Designing a minibinder for tRNA (adenine(37)-N6)-methyltransferase

This site on tRNA (adenine(37)-N6)-methyltransferase mixes nonpolar side chains with acidic and basic ones, across strands and loops. A helical binder has to cover the greasy parts while accommodating the charges and backbone groups beside them. Nothing here has been tested at the bench: all structures and effects on binding are computed.

Target sequence: MQIVFESVGTVRNCVKEKKDTGWGEDISEIVLDEALSQGLTGLSDFSHVLVVCYLDKAHFELSRHLVRRPQGRDNMPMVGIFAQRAKDRPNPIGITACELLGVSDNVVTVRGLDAIDGTPVLDIKPYFPMYDCREDAVIPQWVSRLMEHYF

Starting binder, 64 residues: SELRRELRRLVDEFIELVKGKPTPQDEILIRMFRRFLKQPDPSEAALKRVRRVVRRAIRAARAR

This is the structural model for those sequences.
Amino acid sequence: MQIVFESVGTVRNCVKEKKDTGWGEDISEIVLDEALSQGLTGLSDFSHVLVVCYLDKAHFELSRHLVRRPQGRDNMPMVGIFAQRAKDRPNPIGITACELLGVSDNVVTVRGLDAIDGTPVLDIKPYFPMYDCREDAVIPQWVSRLMEHYF
Amino acid sequence: SELRRELRRLVDEFIELVKGKPTPQDEILIRMFRRFLKQPDPSEAALKRVRRVVRRAIRAARAR
């Protein structure tokens, strides 16, 4: 079954190329379709948002990406694609909790979005700790190694 | 309002502080601050959040 989405906006920032480090200080604008601007009503009252992106430059190959070492690192285990957050996945959807810096007109400004300039945006949701955070979550140690310098 | 006037003073301070050598990210923030200040009735929560953002931007610019 094919599912078709239309982007709601586009990322605008100063990051032109893929990277695996230093995303935490990057400031990005999300420029919405002007017809959707009123959908931002009330968003300014939140400190954080979830940004859902389509990672249009990702390329999934079943034989290479279904099970792989995260980032190709030798000190990482072989991990199935649904047990990691690699971009080269069947549907390259990225989900990032970002600090909300401002909302004006059709533009949402955020910090910490791990997407390059021009990335299509599929959705924005307010961050709710009750939905989005599980403080008692357990993760394997390799995730801590992977994420050490990512943000 | 008093919070809105304080925010305008802080935004003017940030713009003056980075004048002549703004980074690309400073330019994104300045656009956001100017657009925000044109809104007729921002909520108190939104005003406080943007005030926190400009204060952080001023501190970061002074540390450079």

Each design modifies the best design so far and is compared with it. All changes are in the binder.

1. M to N at position 32 and R to M at position 56. M32 lies against target L101, G102 and T109, while R56 forms salt bridges with target E25 and E99. The predicted effect is strongly negative. N32 hydrogen-bonds to T109 and the L101 backbone, and M56 finds no lasting partner. Lost nonpolar cover, lost charge pairing or both could be responsible.

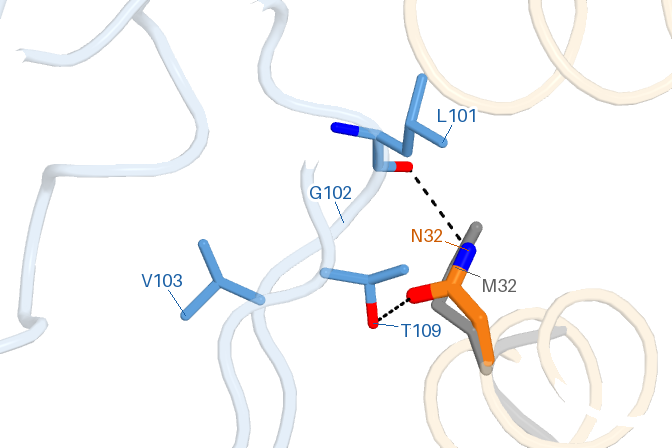
M to N at position 32 near target L101, G102 and T109, with the old side chain gray, the new one orange and target residues blue. Only one of the repeated predictions is pictured each time, with dashes for its possible hydrogen bonds; a bond that most other predictions lack is treated as absent in the text.

2. R to W at position 35. R35, in the second helix, pairs with target E29 and rests on S104 and V107, close to the like-charged R12. The model finds this design less likely to bind. W35 lies on target V103, S104 and D105 without the salt bridge. Binder I28, M32 and Q39 also lose contacts, so the cost may come from disturbed neighbors.

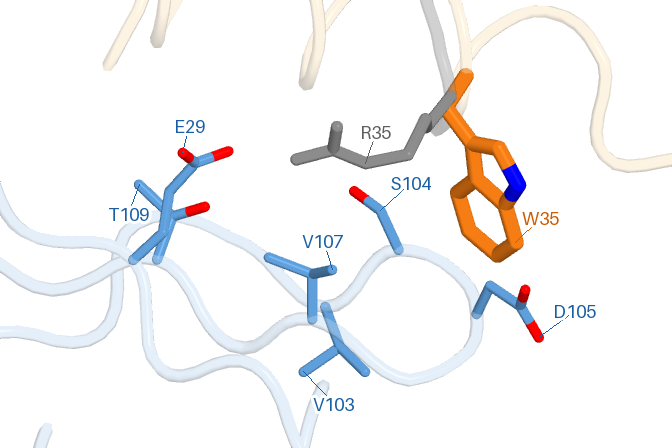
R to W at position 35, with target E29, S104, D105 and V107.

3. R to Q at position 35 and A to D at position 45. R35 bridges to target E29, and binder A45 only grazes target D45. The design scores below the starting binder. Q35 hydrogen-bonds to target S104 but loses E29 and V107, and the new aspartate sits near the target's D45. Repulsion between these acids may contribute, though neither change is tested alone.

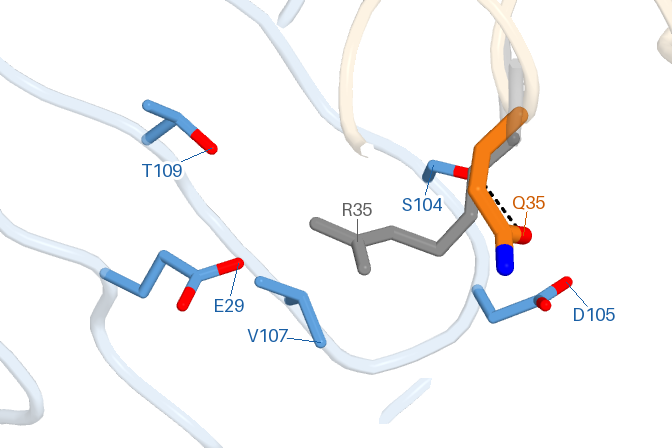
R to Q at position 35, with target E29, S104 and V107.

4. Q to Y at position 25 and R to L at position 35. Q25 hydrogen-bonds to the backbone of target E25 and I27, and R35 reaches target E29, S104 and V107. The pair is predicted to be deleterious. Y25 trades its backbone bonds for a hydrogen bond to target D26, while L35 touches only S104. Either loss of polar anchoring could matter.

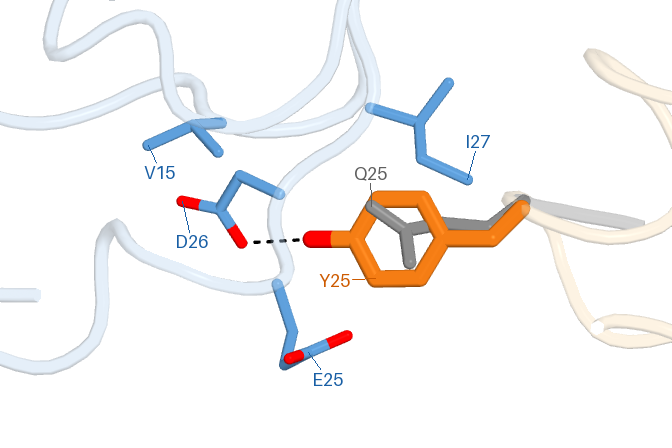
Q to Y at position 25, with target E25, D26 and I27.

5. Q to N at position 39. This loop residue hydrogen-bonds to the backbone of target V103. The change is predicted to be neutral and is not kept. The shorter N39 holds no steady contact, suggesting that the bond contributes little.

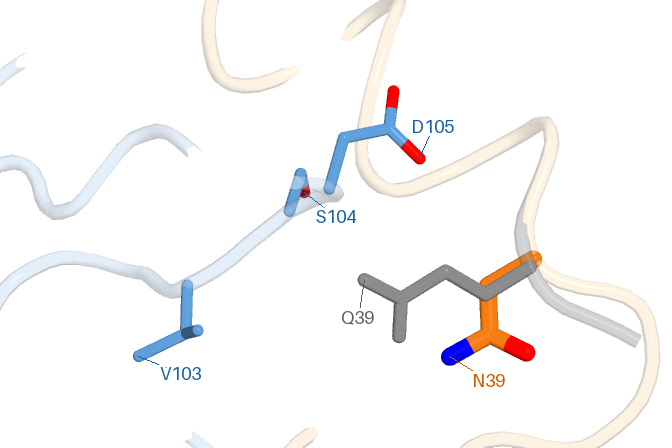
Q to N at position 39, with target V103, S104 and D105.

6. F to H at position 36 and A to R at position 45. F36 brushes target V103 and S104, and A45 hardly reaches target D45. The design scores about level with the starting binder, which stays. H36 meets target G102 and bonds to the V103 backbone, and R45 forms a salt bridge with target D45. Binder Q39 and S43 lose their hydrogen bonds to the target, perhaps cancelling the gains.

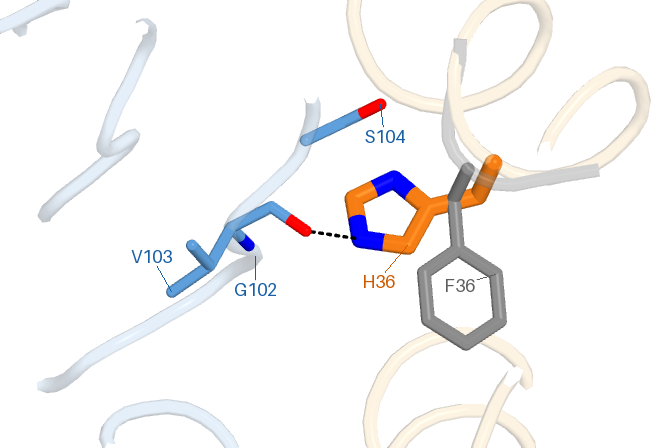
F to H at position 36, with target G102, V103 and S104.

7. P to G at position 24. P24, at the start of the second helix, rests against target C14. The predicted effect is positive, and this becomes the best design so far. G24 scarcely touches C14, so no new contact explains the gain. Removing the rigid ring may let the helix settle more comfortably.

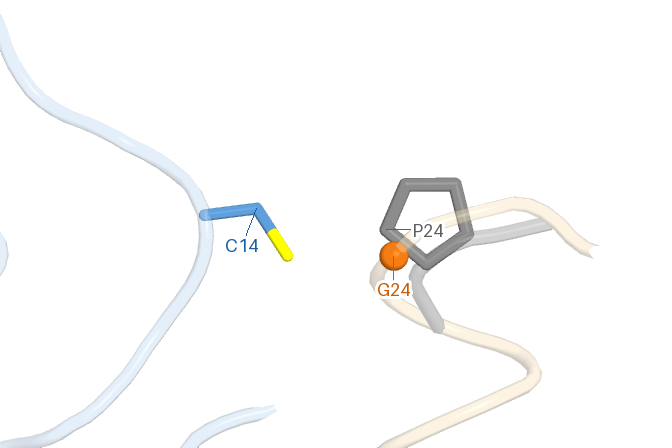
P to G at position 24, beside target C14.

8. Q to N at position 25 and V to Q at position 50. Q25 bonds to the backbone of target E25 and I27, while V50, in the third helix, only skims target L101. The design is predicted to bind more tightly, and both changes join G24. N25 preserves the backbone bonds with a shorter side chain, and Q50 adds one to the L101 backbone. Binder I28 gains target N13, and R49 gains the F46 backbone while shedding some packing. A closer fit to the target backbone is plausible, but the credit cannot be divided.

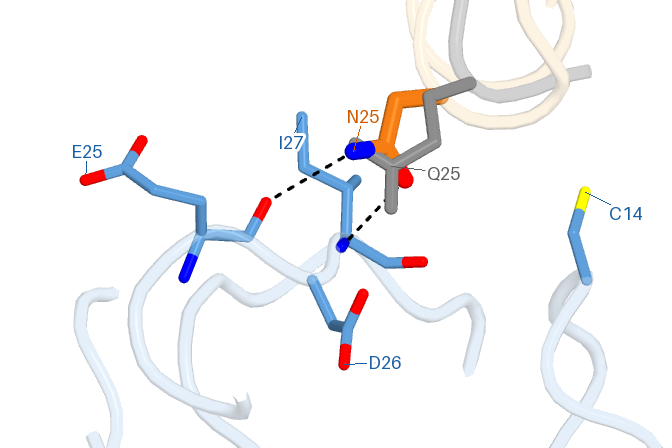
Q to N at position 25, with target E25, D26 and I27.

9. R to W at position 35, now on the updated binder. R35 still pairs with target E29 and lies on S104 and V107. This time the predicted effect is neutral, and R35 stays. W35 lies on target S104 and hydrogen-bonds to D105, while binder Q39 loses its current bond to S104. Unlike in design 2, I28 and M32 keep their contacts, so tolerance of tryptophan seems to depend on its surroundings.

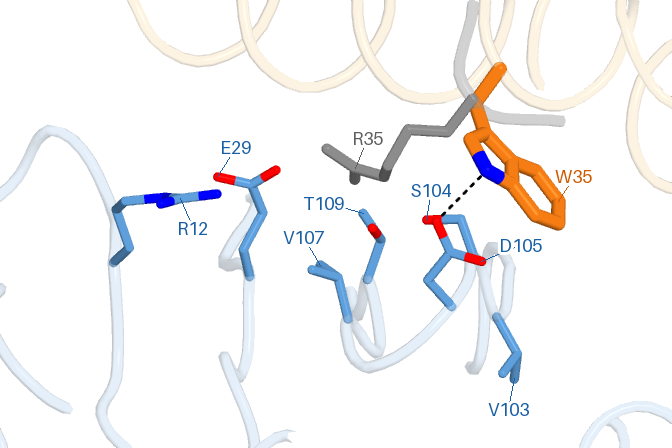
R to W at position 35, with target E29, S104, D105 and V107.

10. G to T at position 24 and Q to S at position 50. G24 has little contact with target C14, and Q50 bonds to the target L101 backbone. By the model, binding becomes less likely. T24 presses on C14 as proline did, S50 has no stable partner, and binder I28 loses target N13. Despite added packing by binder R49 and V53, bulk at 24 or lost reach at 50 may undo earlier gains.

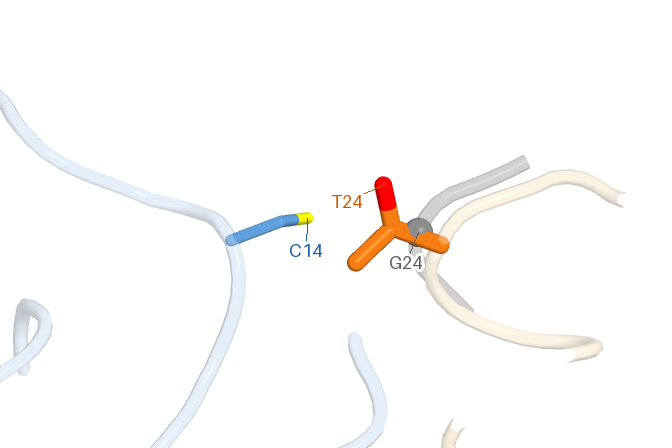
G to T at position 24, beside target C14.

11. M to L at position 32. M32 now covers target L101 and T109. Predicted binding is essentially unchanged, and methionine remains. L32 covers the same residues plus G102, suggesting that another nonpolar side chain of similar size can serve.

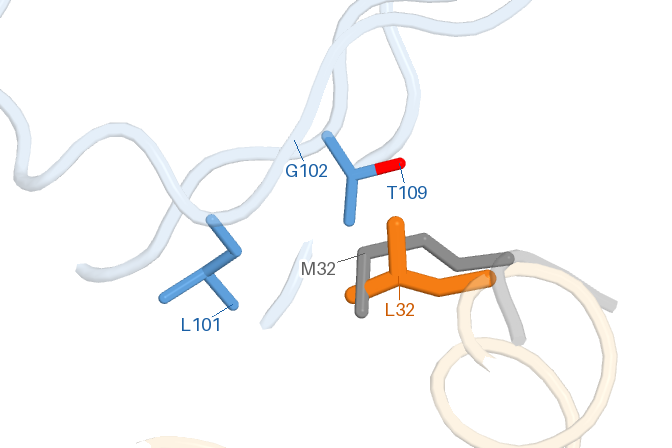
M to L at position 32, with target L101, G102 and T109.

12. E to R at position 16. E16, in the first helix, has no persistent target contact. The charge reversal is predicted to be neutral and is dropped. R16 also makes no lasting contact, as expected away from the interface.

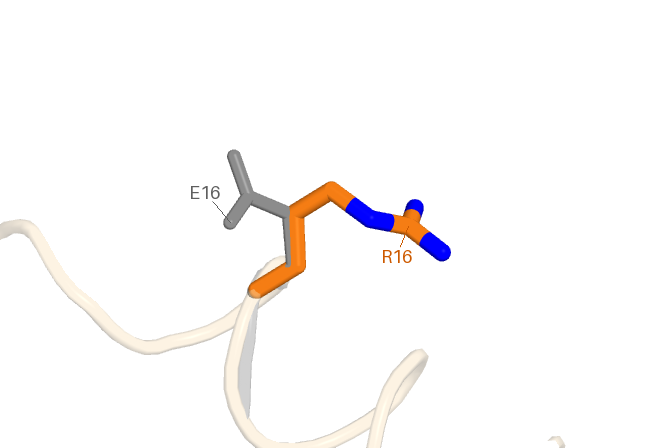
E to R at position 16, with no target residue close enough to draw.

13. R to K at position 49. R49 hydrogen-bonds to the backbone of target S44 and F46. The design scores about the same, so arginine stays. K49 bonds to the backbone of target F46 and L100 and leans on L101. Either long, positive side chain can apparently reach backbone oxygens here.

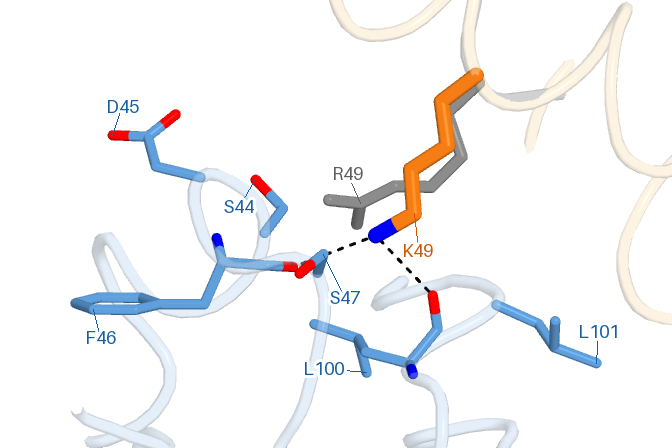
R to K at position 49, with target S44, F46, L100 and L101.

14. R to K at position 56. R56 pairs with target E25 and E99 while lying against R111. The model predicts little difference, and R56 is retained. K56 keeps E25 and R111 but loses E99, so that bridge appears dispensable.

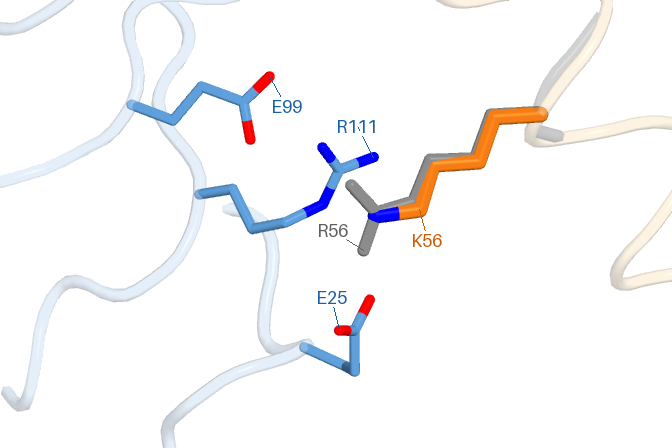
R to K at position 56, with target E25, E99 and R111.

15. I to Q at position 28. I28 nestles against target N13, I27 and E29. The design is predicted to bind much more weakly. Q28 still touches I27 and bonds to the target R12 backbone, but leaves N13 and E29. The new bond probably cannot repay the loss of branched, nonpolar packing.

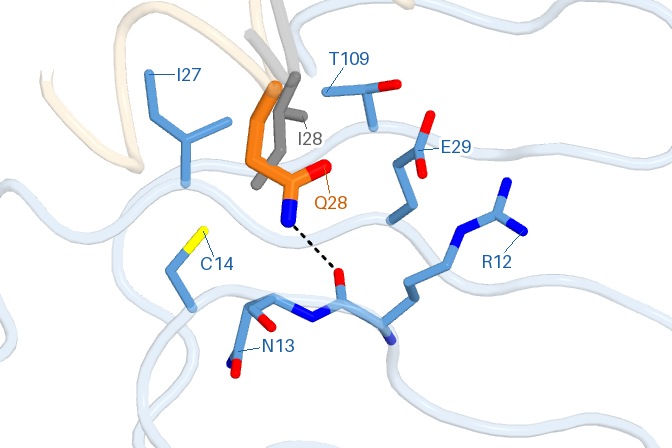
I to Q at position 28, with target R12, N13, I27 and E29.

16. M to R at position 32 and R to Q at position 49. M32 covers target L101 and T109, and R49 bonds to the backbone of target S44 and F46. The design scores far below the best design so far. R32 keeps the packing and bonds to the L101 backbone, while Q49 switches to the target L100 backbone. Binder I28 loses target N13, and R35 loses E29 and V107. A charge on the nonpolar patch may unsettle the helix, though the change at 49 could also be responsible.

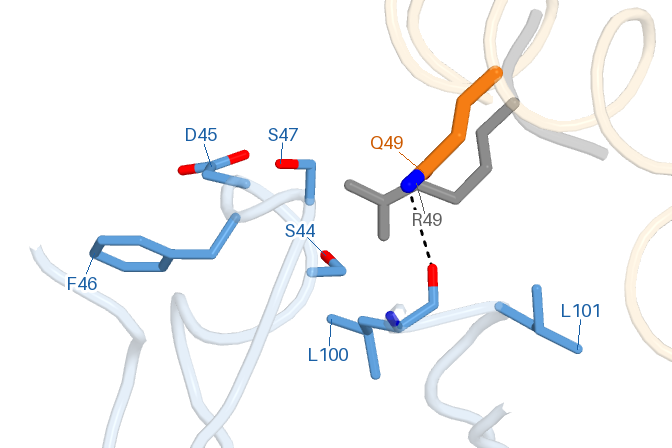
R to Q at position 49, with target S44, F46 and L100.

The best overall is design 8, which carries G24, N25 and Q50. It scores far above the starting binder, and its interface is predicted with confidence.

Final binder: SELRRELRRLVDEFIELVKGKPTGNDEILIRMFRRFLKQPDPSEAALKRQRRVVRRAIRAARAR

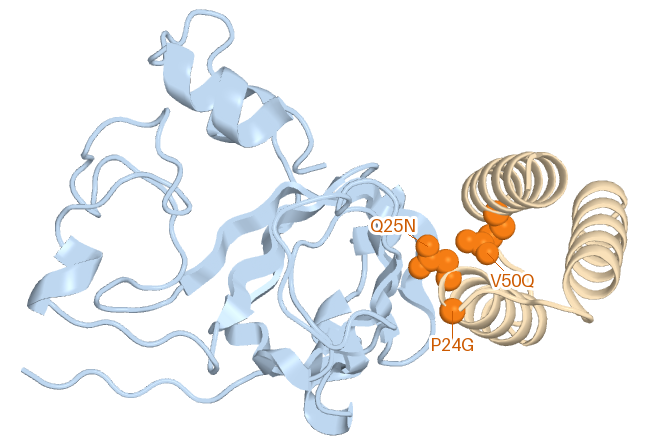
The final complex, with the target pale blue, the binder pale orange and side chains that differ from the start as orange spheres.

The predictions favor a nonpolar center: binder I28 and L29 against target I27, and M or L at position 32 over target L101 and T109. Around it, they favor glycine at 24 and, as a pair, N25 and Q50, whose amides bond to the target backbone. Long basic side chains suit position 49, near the target F46 backbone, and position 56, near target E25, with R and K about equal. Arginine at 35, paired with target E29, is the safer choice, since tryptophan matches it only in the updated binder. The changes tried at 16 and 39 matter little.

The clearest thing to avoid is glutamine at 28. Polar or charged residues at 32, tyrosine at 25, an acid at 45 and threonine at 24 are also suspect, though each appears only alongside another change. An added hydrogen bond or salt bridge does not by itself assure better predicted binding.